Researcher: The target is a cupin domain-containing protein from Aliamphritea, possibly just one domain of it, and the binder is a nanobody.

Target sequence: MAIFKMAGVQRAVTEALDDWGDTPVPEDGPASKLRGLAQTFDDDRVEVGVWEASPGRWRRQIEQAEMCYFLAGHCSYTDEAGVTTDIRAGDLLYFPANSLGIWEIHQPSRKVFIVHQ

Starting nanobody: QVQLQESGGGLVQPGGSLRLSCAASGDISEFKRVGWYRQAPGHQRELVAVKYRYGSALYTESVKGRFTISRDNARKMVYLQMNSLKPEDTAVYYCNAGLSISDSRLTDKSQYWGQGTQVTVSS

Structure prediction before any mutation:
Amino acid sequence: MAIFKMAGVQRAVTEALDDWGDTPVPEDGPASKLRGLAQTFDDDRVEVGVWEASPGRWRRQIEQAEMCYFLAGHCSYTDEAGVTTDIRAGDLLYFPANSLGIWEIHQPSRKVFIVHQ
Amino acid sequence: QVQLQESGGGLVQPGGSLRLSCAASGDISEFKRVGWYRQAPGHQRELVAVKYRYGSALYTESVKGRFTISRDNARKMVYLQMNSLKPEDTAVYYCNAGLSISDSRLTDKSQYWGQGTQVTVSS
């Protein structure tokens, strides 16, 4: 398997990212619009990409463990215990498998991510 | 556009078994994940089981060892075998199929839901 490179993810304009659709069942206000680029490997056991979300608020279950690094924006994740993690550009996050909470995008936010089984 | 239709729900005594089926109107081999969710009155919809196209199945803790998810791409079917049923398993069960392994991409364009089938476990 050759090395995979996704060039310029921080510099890419929003229009260069694919339209992934709207978040389902927003909690309050408008649905976030998701855009991104992604590639899978190892018979779909790994997914790597860039993700961008417009302002919005929704309940998100994170089924598989995810590592991500935020390139831009401001958002937060409030877990079931009511603990809120504030997230800004330069933050690296690890979400354990089966994390449950409310994701809120305060400003348009962009991250790179890896999800694996 | 793929449509999903559940069947096999019903009333069963504690300790009993049911097999839920989910028929797809189209080819399901392109779906990277298939799953079953459930929702009891007054509760949020929760994951029960997910089967990744090339990976293993994952189960919520309360059903491990009792429930088995499987998929049959040739027949366009997803199944949930439910054994040793308990009253707390009472819920509407929903079939789900997704085009992405990442739940961060599960949007109105990337997944499909069935209409649900009622499972009632009562003494």

What is the site like?

Modeller: It spans strands and loops, with the target's acidic Asp22, Asp44, Glu47 and Glu63, basic Arg60 and aromatic Trp20. All three nanobody CDRs and some framework residues reach it. Numbering is sequential along each chain, with no antibody scheme. Every structure and outcome here is computed, and none is measured in an assay.

Researcher: What does K109L do in CDR3?

Modeller: Predicted affinity stays about the same. Lys109 forms a salt bridge with the target's Asp19 and rests against its Trp20 and Gly21. Leucine keeps only the packing, which suggests the charge is dispensable. We keep the starting design.

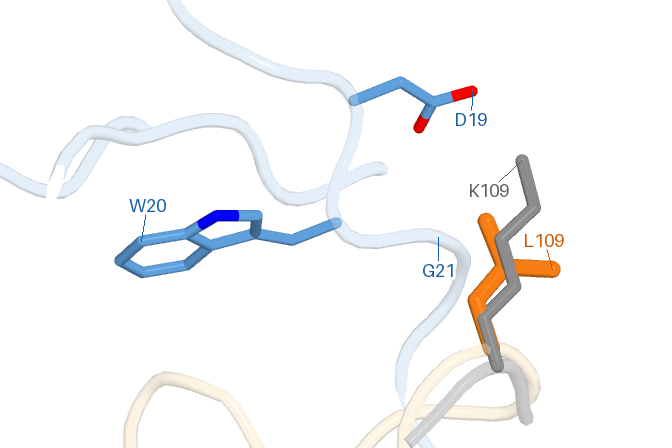
K109L beside target Asp19, Trp20 and Gly21, with the old side chain gray, the new one orange and target residues blue. These views use one predicted model apiece and draw its polar contacts as dashes; the description keeps to bonds found in a majority of the models.

Researcher: And K32N, in CDR1?

Modeller: Predicted binding hardly moves. Asparagine gives up lysine's salt bridge to the target's Asp44, but still touches it and adds a hydrogen bond to target Gln117. The exchange may be roughly even, and the edit is not kept.

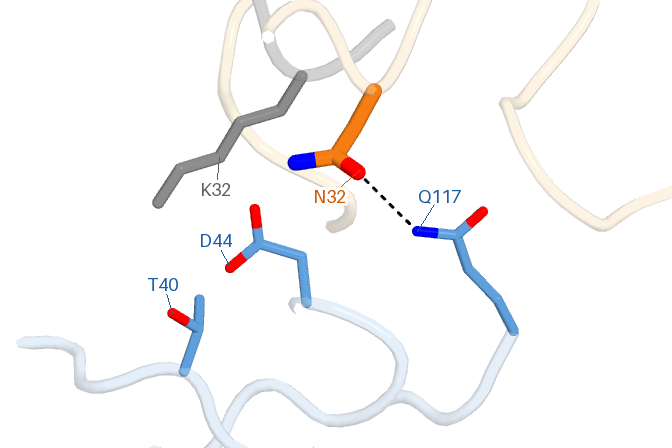
K32N with target Thr40, Asp44 and Gln117.

Researcher: What about K109S?

Modeller: It is predicted to diminish binding, so we drop it. The mutant cannot be placed on the target with confidence. Since leucine is tolerated, serine may simply be too short to cover the target's Trp20 and Gly21.

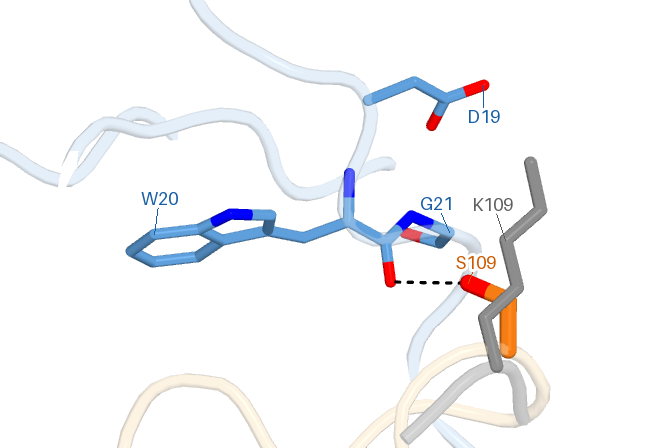
K109S with target Asp19, Trp20 and Gly21.

Researcher: How does Y52K fare in CDR2?

Modeller: Predicted affinity is essentially level. Like tyrosine, lysine lies against the target's Gln64 and Gln117, and it adds a salt bridge to target Glu63. But the binder's Tyr37 loses its hydrogen bond to that glutamate, perhaps cancelling the gain. Tyrosine stays.

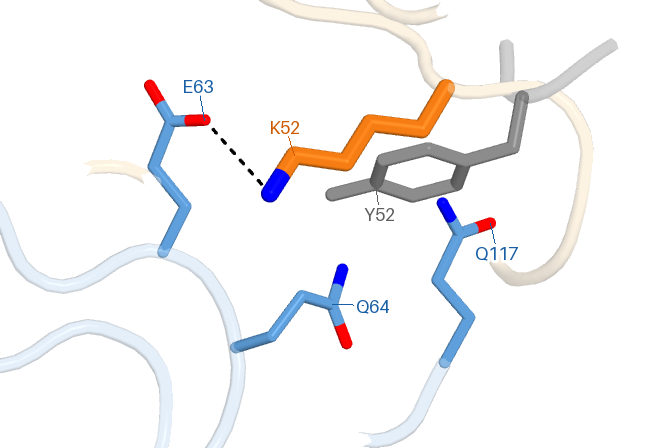
Y52K with target Glu63, Gln64 and Gln117.

Researcher: And S56A, in the same loop?

Modeller: It leaves predicted binding about where it is, and is not adopted. Both serine and alanine only graze the target's Gln117, so the hydroxyl seems to have little to do in this design.

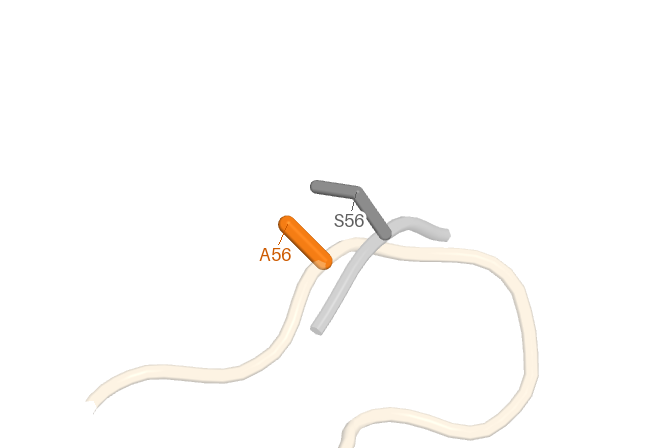
S56A, with no target residue near enough to be drawn.

Researcher: What happens with D103S in CDR3?

Modeller: There is no real change in predicted affinity. Asp103 pairs with the target's Arg60 but also sits near its like-charged Glu66. Serine sheds both attraction and repulsion, and hydrogen bonds to the backbone of target Gln61 and Glu63. The effects may offset each other, and the start remains the best design so far.

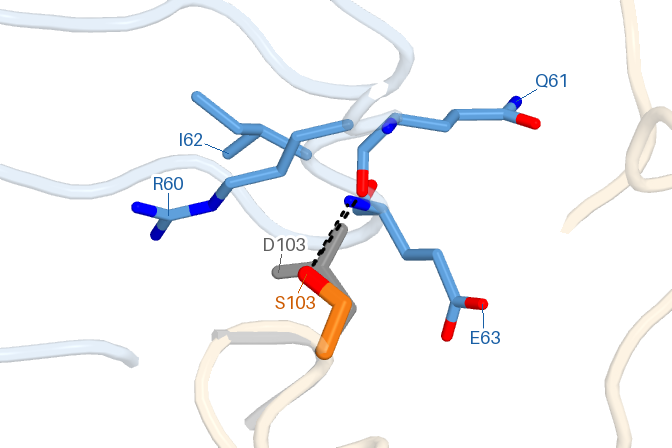
D103S with target Arg60, Gln61, Ile62 and Glu63.

Researcher: What does reversing a charge with R105E do?

Modeller: Predicted binding holds roughly steady. Arg105 forms a salt bridge with the target's Glu47 and packs against its Trp20 and Ala38. Glutamate keeps the Trp20 contact but puts like charges together. The contacts don't explain why that is tolerated. We retain arginine.

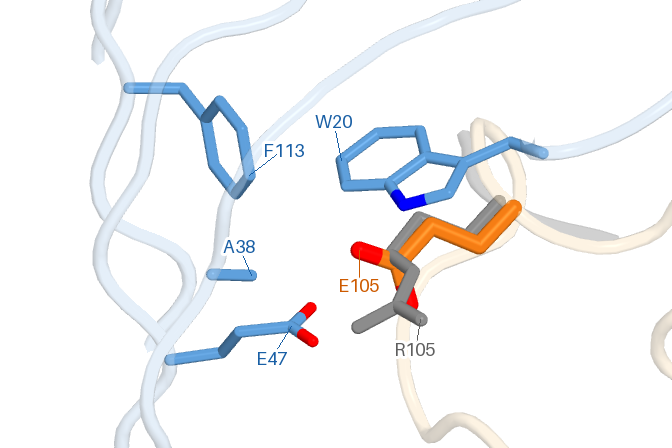
R105E with target Trp20, Ala38, Glu47 and Phe113.

Researcher: What about K32H in CDR1 with I101Q in CDR3?

Modeller: Predicted affinity falls, and neither is kept. No reliable bound arrangement emerges. The edits put at risk Lys32's salt bridge to the target's Asp44 and Ile101's packing against target Asp44, Val46 and Glu47. Either could be responsible.

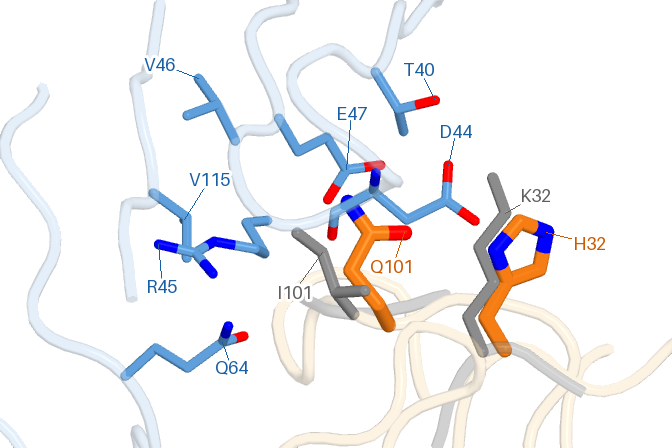
K32H and I101Q with target residues including Asp44, Val46 and Glu47.

Researcher: And R33K, in CDR1?

Modeller: Predicted affinity is much the same, so arginine stays. Lysine preserves the salt bridge to the target's Glu63, and either positive side chain seems adequate here. Meanwhile, target Arg60 trades the binder's Asp103 for its Ser104 as a partner.

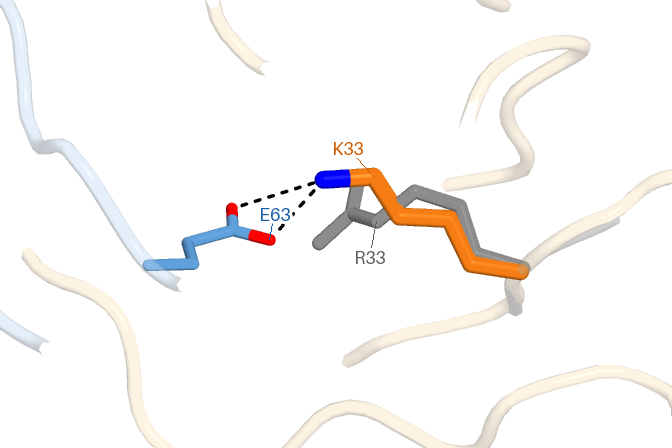
R33K with target Glu63.

Researcher: What comes of Y54S in CDR2 together with D103S?

Modeller: The pair is predicted to boost binding greatly, and this mutant becomes the best design so far. Ser54 gives up tyrosine's packing on the target's Asp43 and Asp44, keeps a backbone hydrogen bond to its Arg45, and gains a bond to its Gln117. Ser103 hydrogen bonds with target Arg60, Gln61 and Glu63, and the backbone of binder Leu106 also engages Arg60. D103S alone is neutral and Y54S is untested alone, so the gain may come from Ser54 or from the combination.

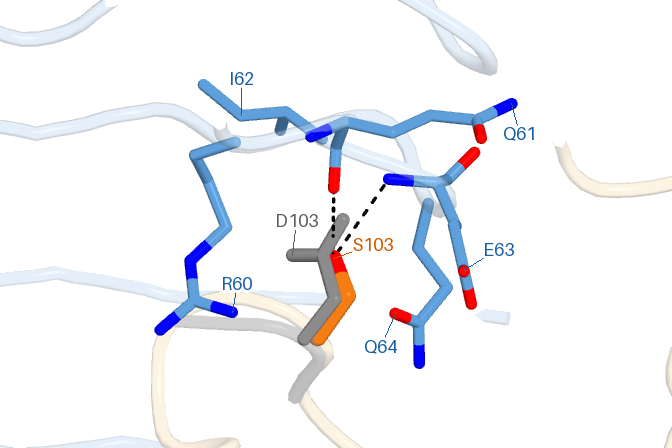
D103S with target Arg60, Gln61, Ile62, Glu63 and Gln64.

Researcher: On that design, what does Y52F do?

Modeller: Predicted affinity rises, and we carry the edit forward. Phenylalanine packs against the target's Gln64 and Gln117 just as tyrosine does, so the contacts don't explain the gain. Possibly the hydroxyl costs something to shield from water.

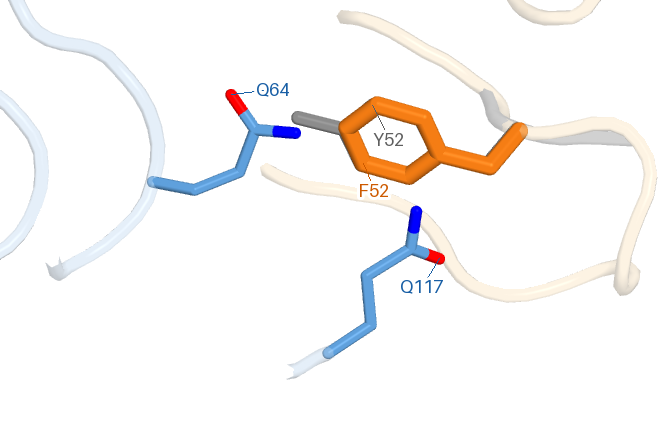
Y52F with target Gln64 and Gln117.

Researcher: And D108T, in CDR3?

Modeller: It is predicted to boost binding, and joins the best design so far. Asp108 lies close to the target's Asp22, another negative charge. Threonine keeps the backbone-to-backbone hydrogen bond with that residue and packs against target Pro24, while binder Lys109 gains a bond to the backbone of target Asp19. Relief of repulsion plausibly helps.

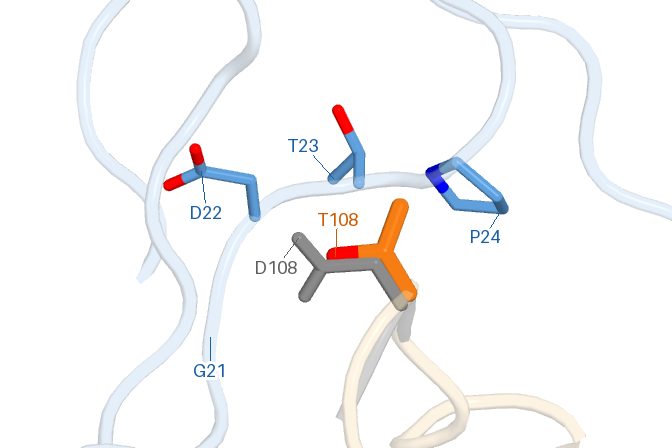
D108T with target Gly21, Asp22, Thr23 and Pro24.

Researcher: What about F52Y with S103H?

Modeller: Predicted affinity falls sharply, and both are discarded. Tyr52 adds a hydrogen bond to the target's Glu63. His103 packs against target Arg60, Gln61 and Glu63, but of serine's hydrogen bonds keeps only the one to Gln61. The ring may be too bulky, though the mutant also undoes the favorable Y52F, so histidine's share is uncertain.

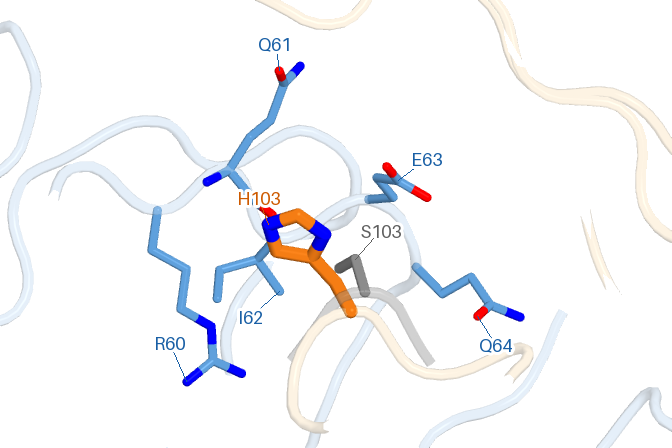
S103H with target Arg60, Gln61, Ile62, Glu63 and Gln64.

Researcher: How do L58S in CDR2 and R105F in CDR3 fare?

Modeller: Together they are predicted to diminish binding severely and are set aside. Leu58 rests on the target's Glu63, whereas serine makes no lasting contact. Phe105 packs against target Trp20, Ala38 and Phe113 but cannot pair with Glu47 as arginine does. The earlier tolerance of R105E suggests that bridge is not the whole story, but neither edit is isolated.

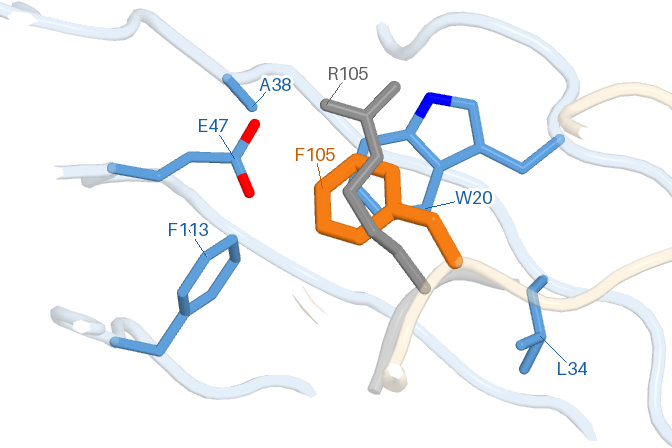
R105F with target Trp20, Leu34, Ala38, Glu47 and Phe113.

Researcher: And R33K combined with S54R?

Modeller: Predicted affinity falls a long way, so neither stays. Lys33 still pairs with the target's Glu63, and Arg54 keeps serine's packing on target Arg45 while adding a salt bridge to its Asp43. However, binder Tyr37 and Leu47 stop packing on Glu63, and binder Ser56 loses a hydrogen bond to target Gln117. Bulk at 54 is a reasonable suspect, although R33K is known to be neutral only in the starting design.

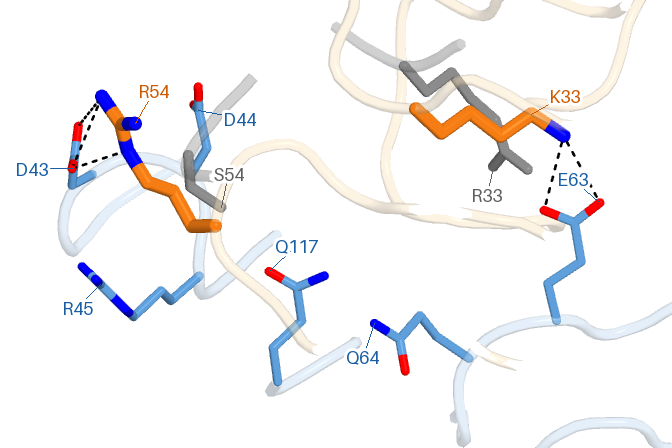
S54R and R33K with target residues including Asp43, Arg45 and Glu63.

Researcher: What do I101M and T107L do in CDR3?

Modeller: They are predicted to diminish binding greatly, and we reject them. The mutant's position on the target is uncertain. Ile101 normally touches the target's Asp44, while Thr107 hydrogen bonds to the backbone of target Trp20 and nestles against Gly21, Asp22 and Leu34. Methionine lacks isoleucine's branching and leucine lacks threonine's hydroxyl, so either might spoil the fit.

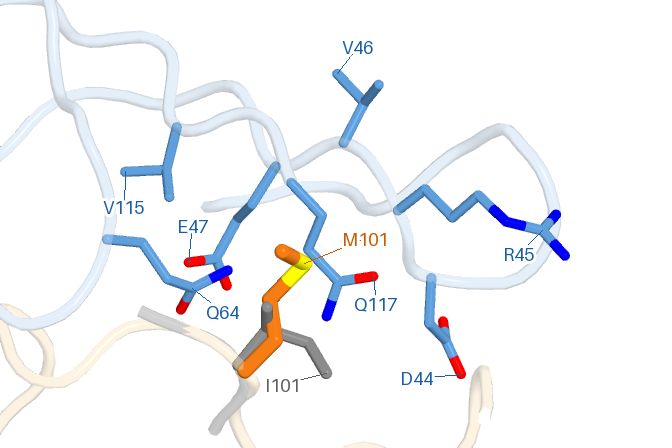
I101M with target residues including Asp44, Val46, Glu47 and Gln64.

Researcher: What about S102D and S104N, also in CDR3?

Modeller: Predicted affinity falls steeply, and both serines stay. Ser102 hydrogen bonds to the target's Glu47, whereas aspartate sets a negative charge beside it. Ser104 bonds to target Trp51 and Glu66; asparagine keeps those partners and adds target Arg60, Lys111 and Phe113. Repulsion at 102 may outweigh the extra contacts, but the edits cannot be judged separately.

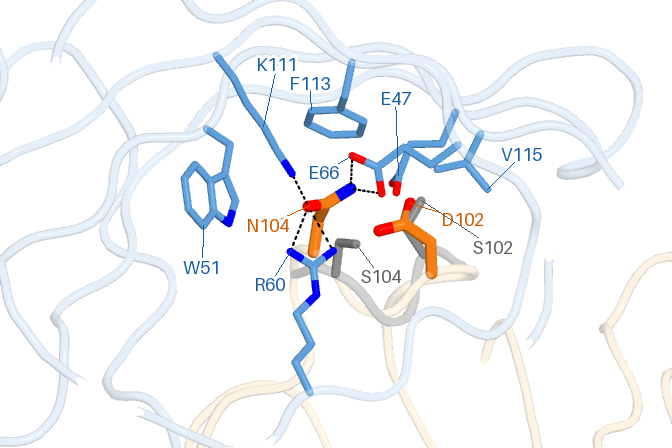
S102D and S104N with target residues including Glu47, Trp51, Arg60 and Glu66.

Researcher: And restoring aspartate with S103D?

Modeller: That edit alone is predicted to diminish binding sharply, and is not kept. The salt bridge to the target's Arg60 returns, but so does the closeness to its Glu66. Binder Ser102 and Ser104 lose hydrogen bonds to target Glu47 and Glu66, respectively. The two residues rank alike at 103 in the starting design, so serine's advantage seems to depend on the other retained edits.

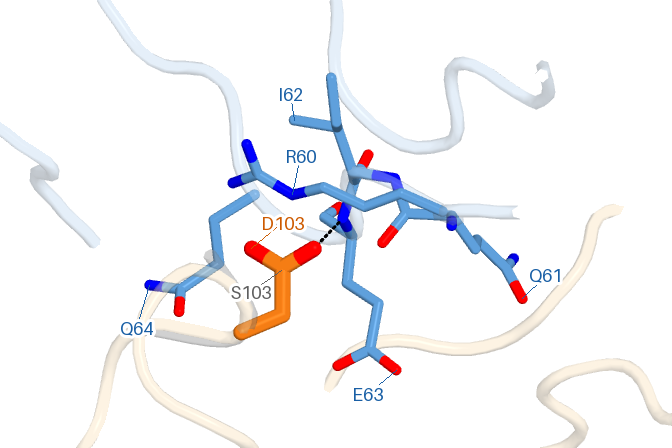
S103D with target Arg60, Gln61, Ile62, Glu63 and Gln64.

Researcher: What does I101E do?

Modeller: Predicted affinity falls heavily, so isoleucine stays. Glutamate still touches the target's Asp44, but brings its charge close to both Asp44 and Glu47. It loses the backbone hydrogen bond to target Gln64, and binder Ser103 lets go of target Glu63 and Gln64. Repulsion probably disturbs the loop.

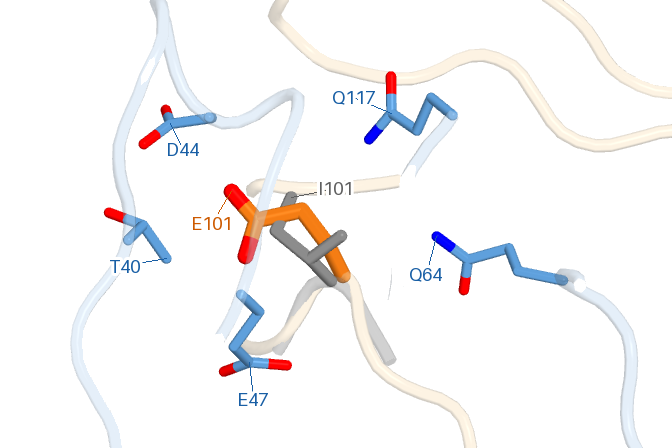
I101E with target Thr40, Asp44, Glu47, Gln64 and Gln117.

Researcher: Which design is best overall?

Modeller: The one carrying Y52F, Y54S, D103S and D108T. Its predicted affinity is far above the start's, and its interface is modelled with confidence.

Final nanobody: QVQLQESGGGLVQPGGSLRLSCAASGDISEFKRVGWYRQAPGHQRELVAVKFRSGSALYTESVKGRFTISRDNARKMVYLQMNSLKPEDTAVYYCNAGLSISSSRLTTKSQYWGQGTQVTVSS

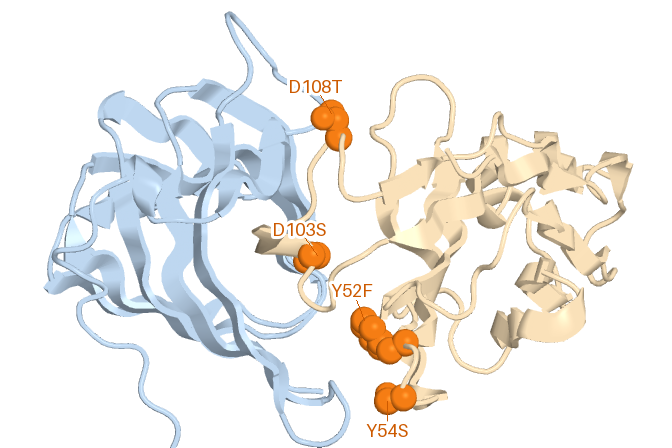
The final complex, with the target pale blue, the binder pale orange and side chains that differ from the start as orange spheres.

Researcher: So what does this target want from a binder?

Modeller: The predictions favor a CDR3 that meets this acidic surface largely through neutral side chains and backbone hydrogen bonds. Ile101 lies on the target's Asp44, and small serines at binder positions 102 to 104 engage target Glu47, Trp51, Arg60 to Gln64 and Glu66. Thr107 and Thr108 follow the target's Trp20 to Pro24 stretch, and position 109 appears to need enough length to cover Trp20.

In CDR2, they favor phenylalanine at 52 against the target's Gln64 and Gln117, with serine at 54 alongside serine at 103. Positive binder residues at 32, 33, 53 and 105 pair with target Asp44, Glu63 and Glu47, though the bridges from 32 and 105 look dispensable in the starting design.

They argue against acidic side chains at binder positions 101, 103 and 108 and, less certainly because the edits come in pairs, against acid at 102 or bulk at 54 and 103. An added salt bridge or a longer list of contacts does not by itself raise predicted affinity.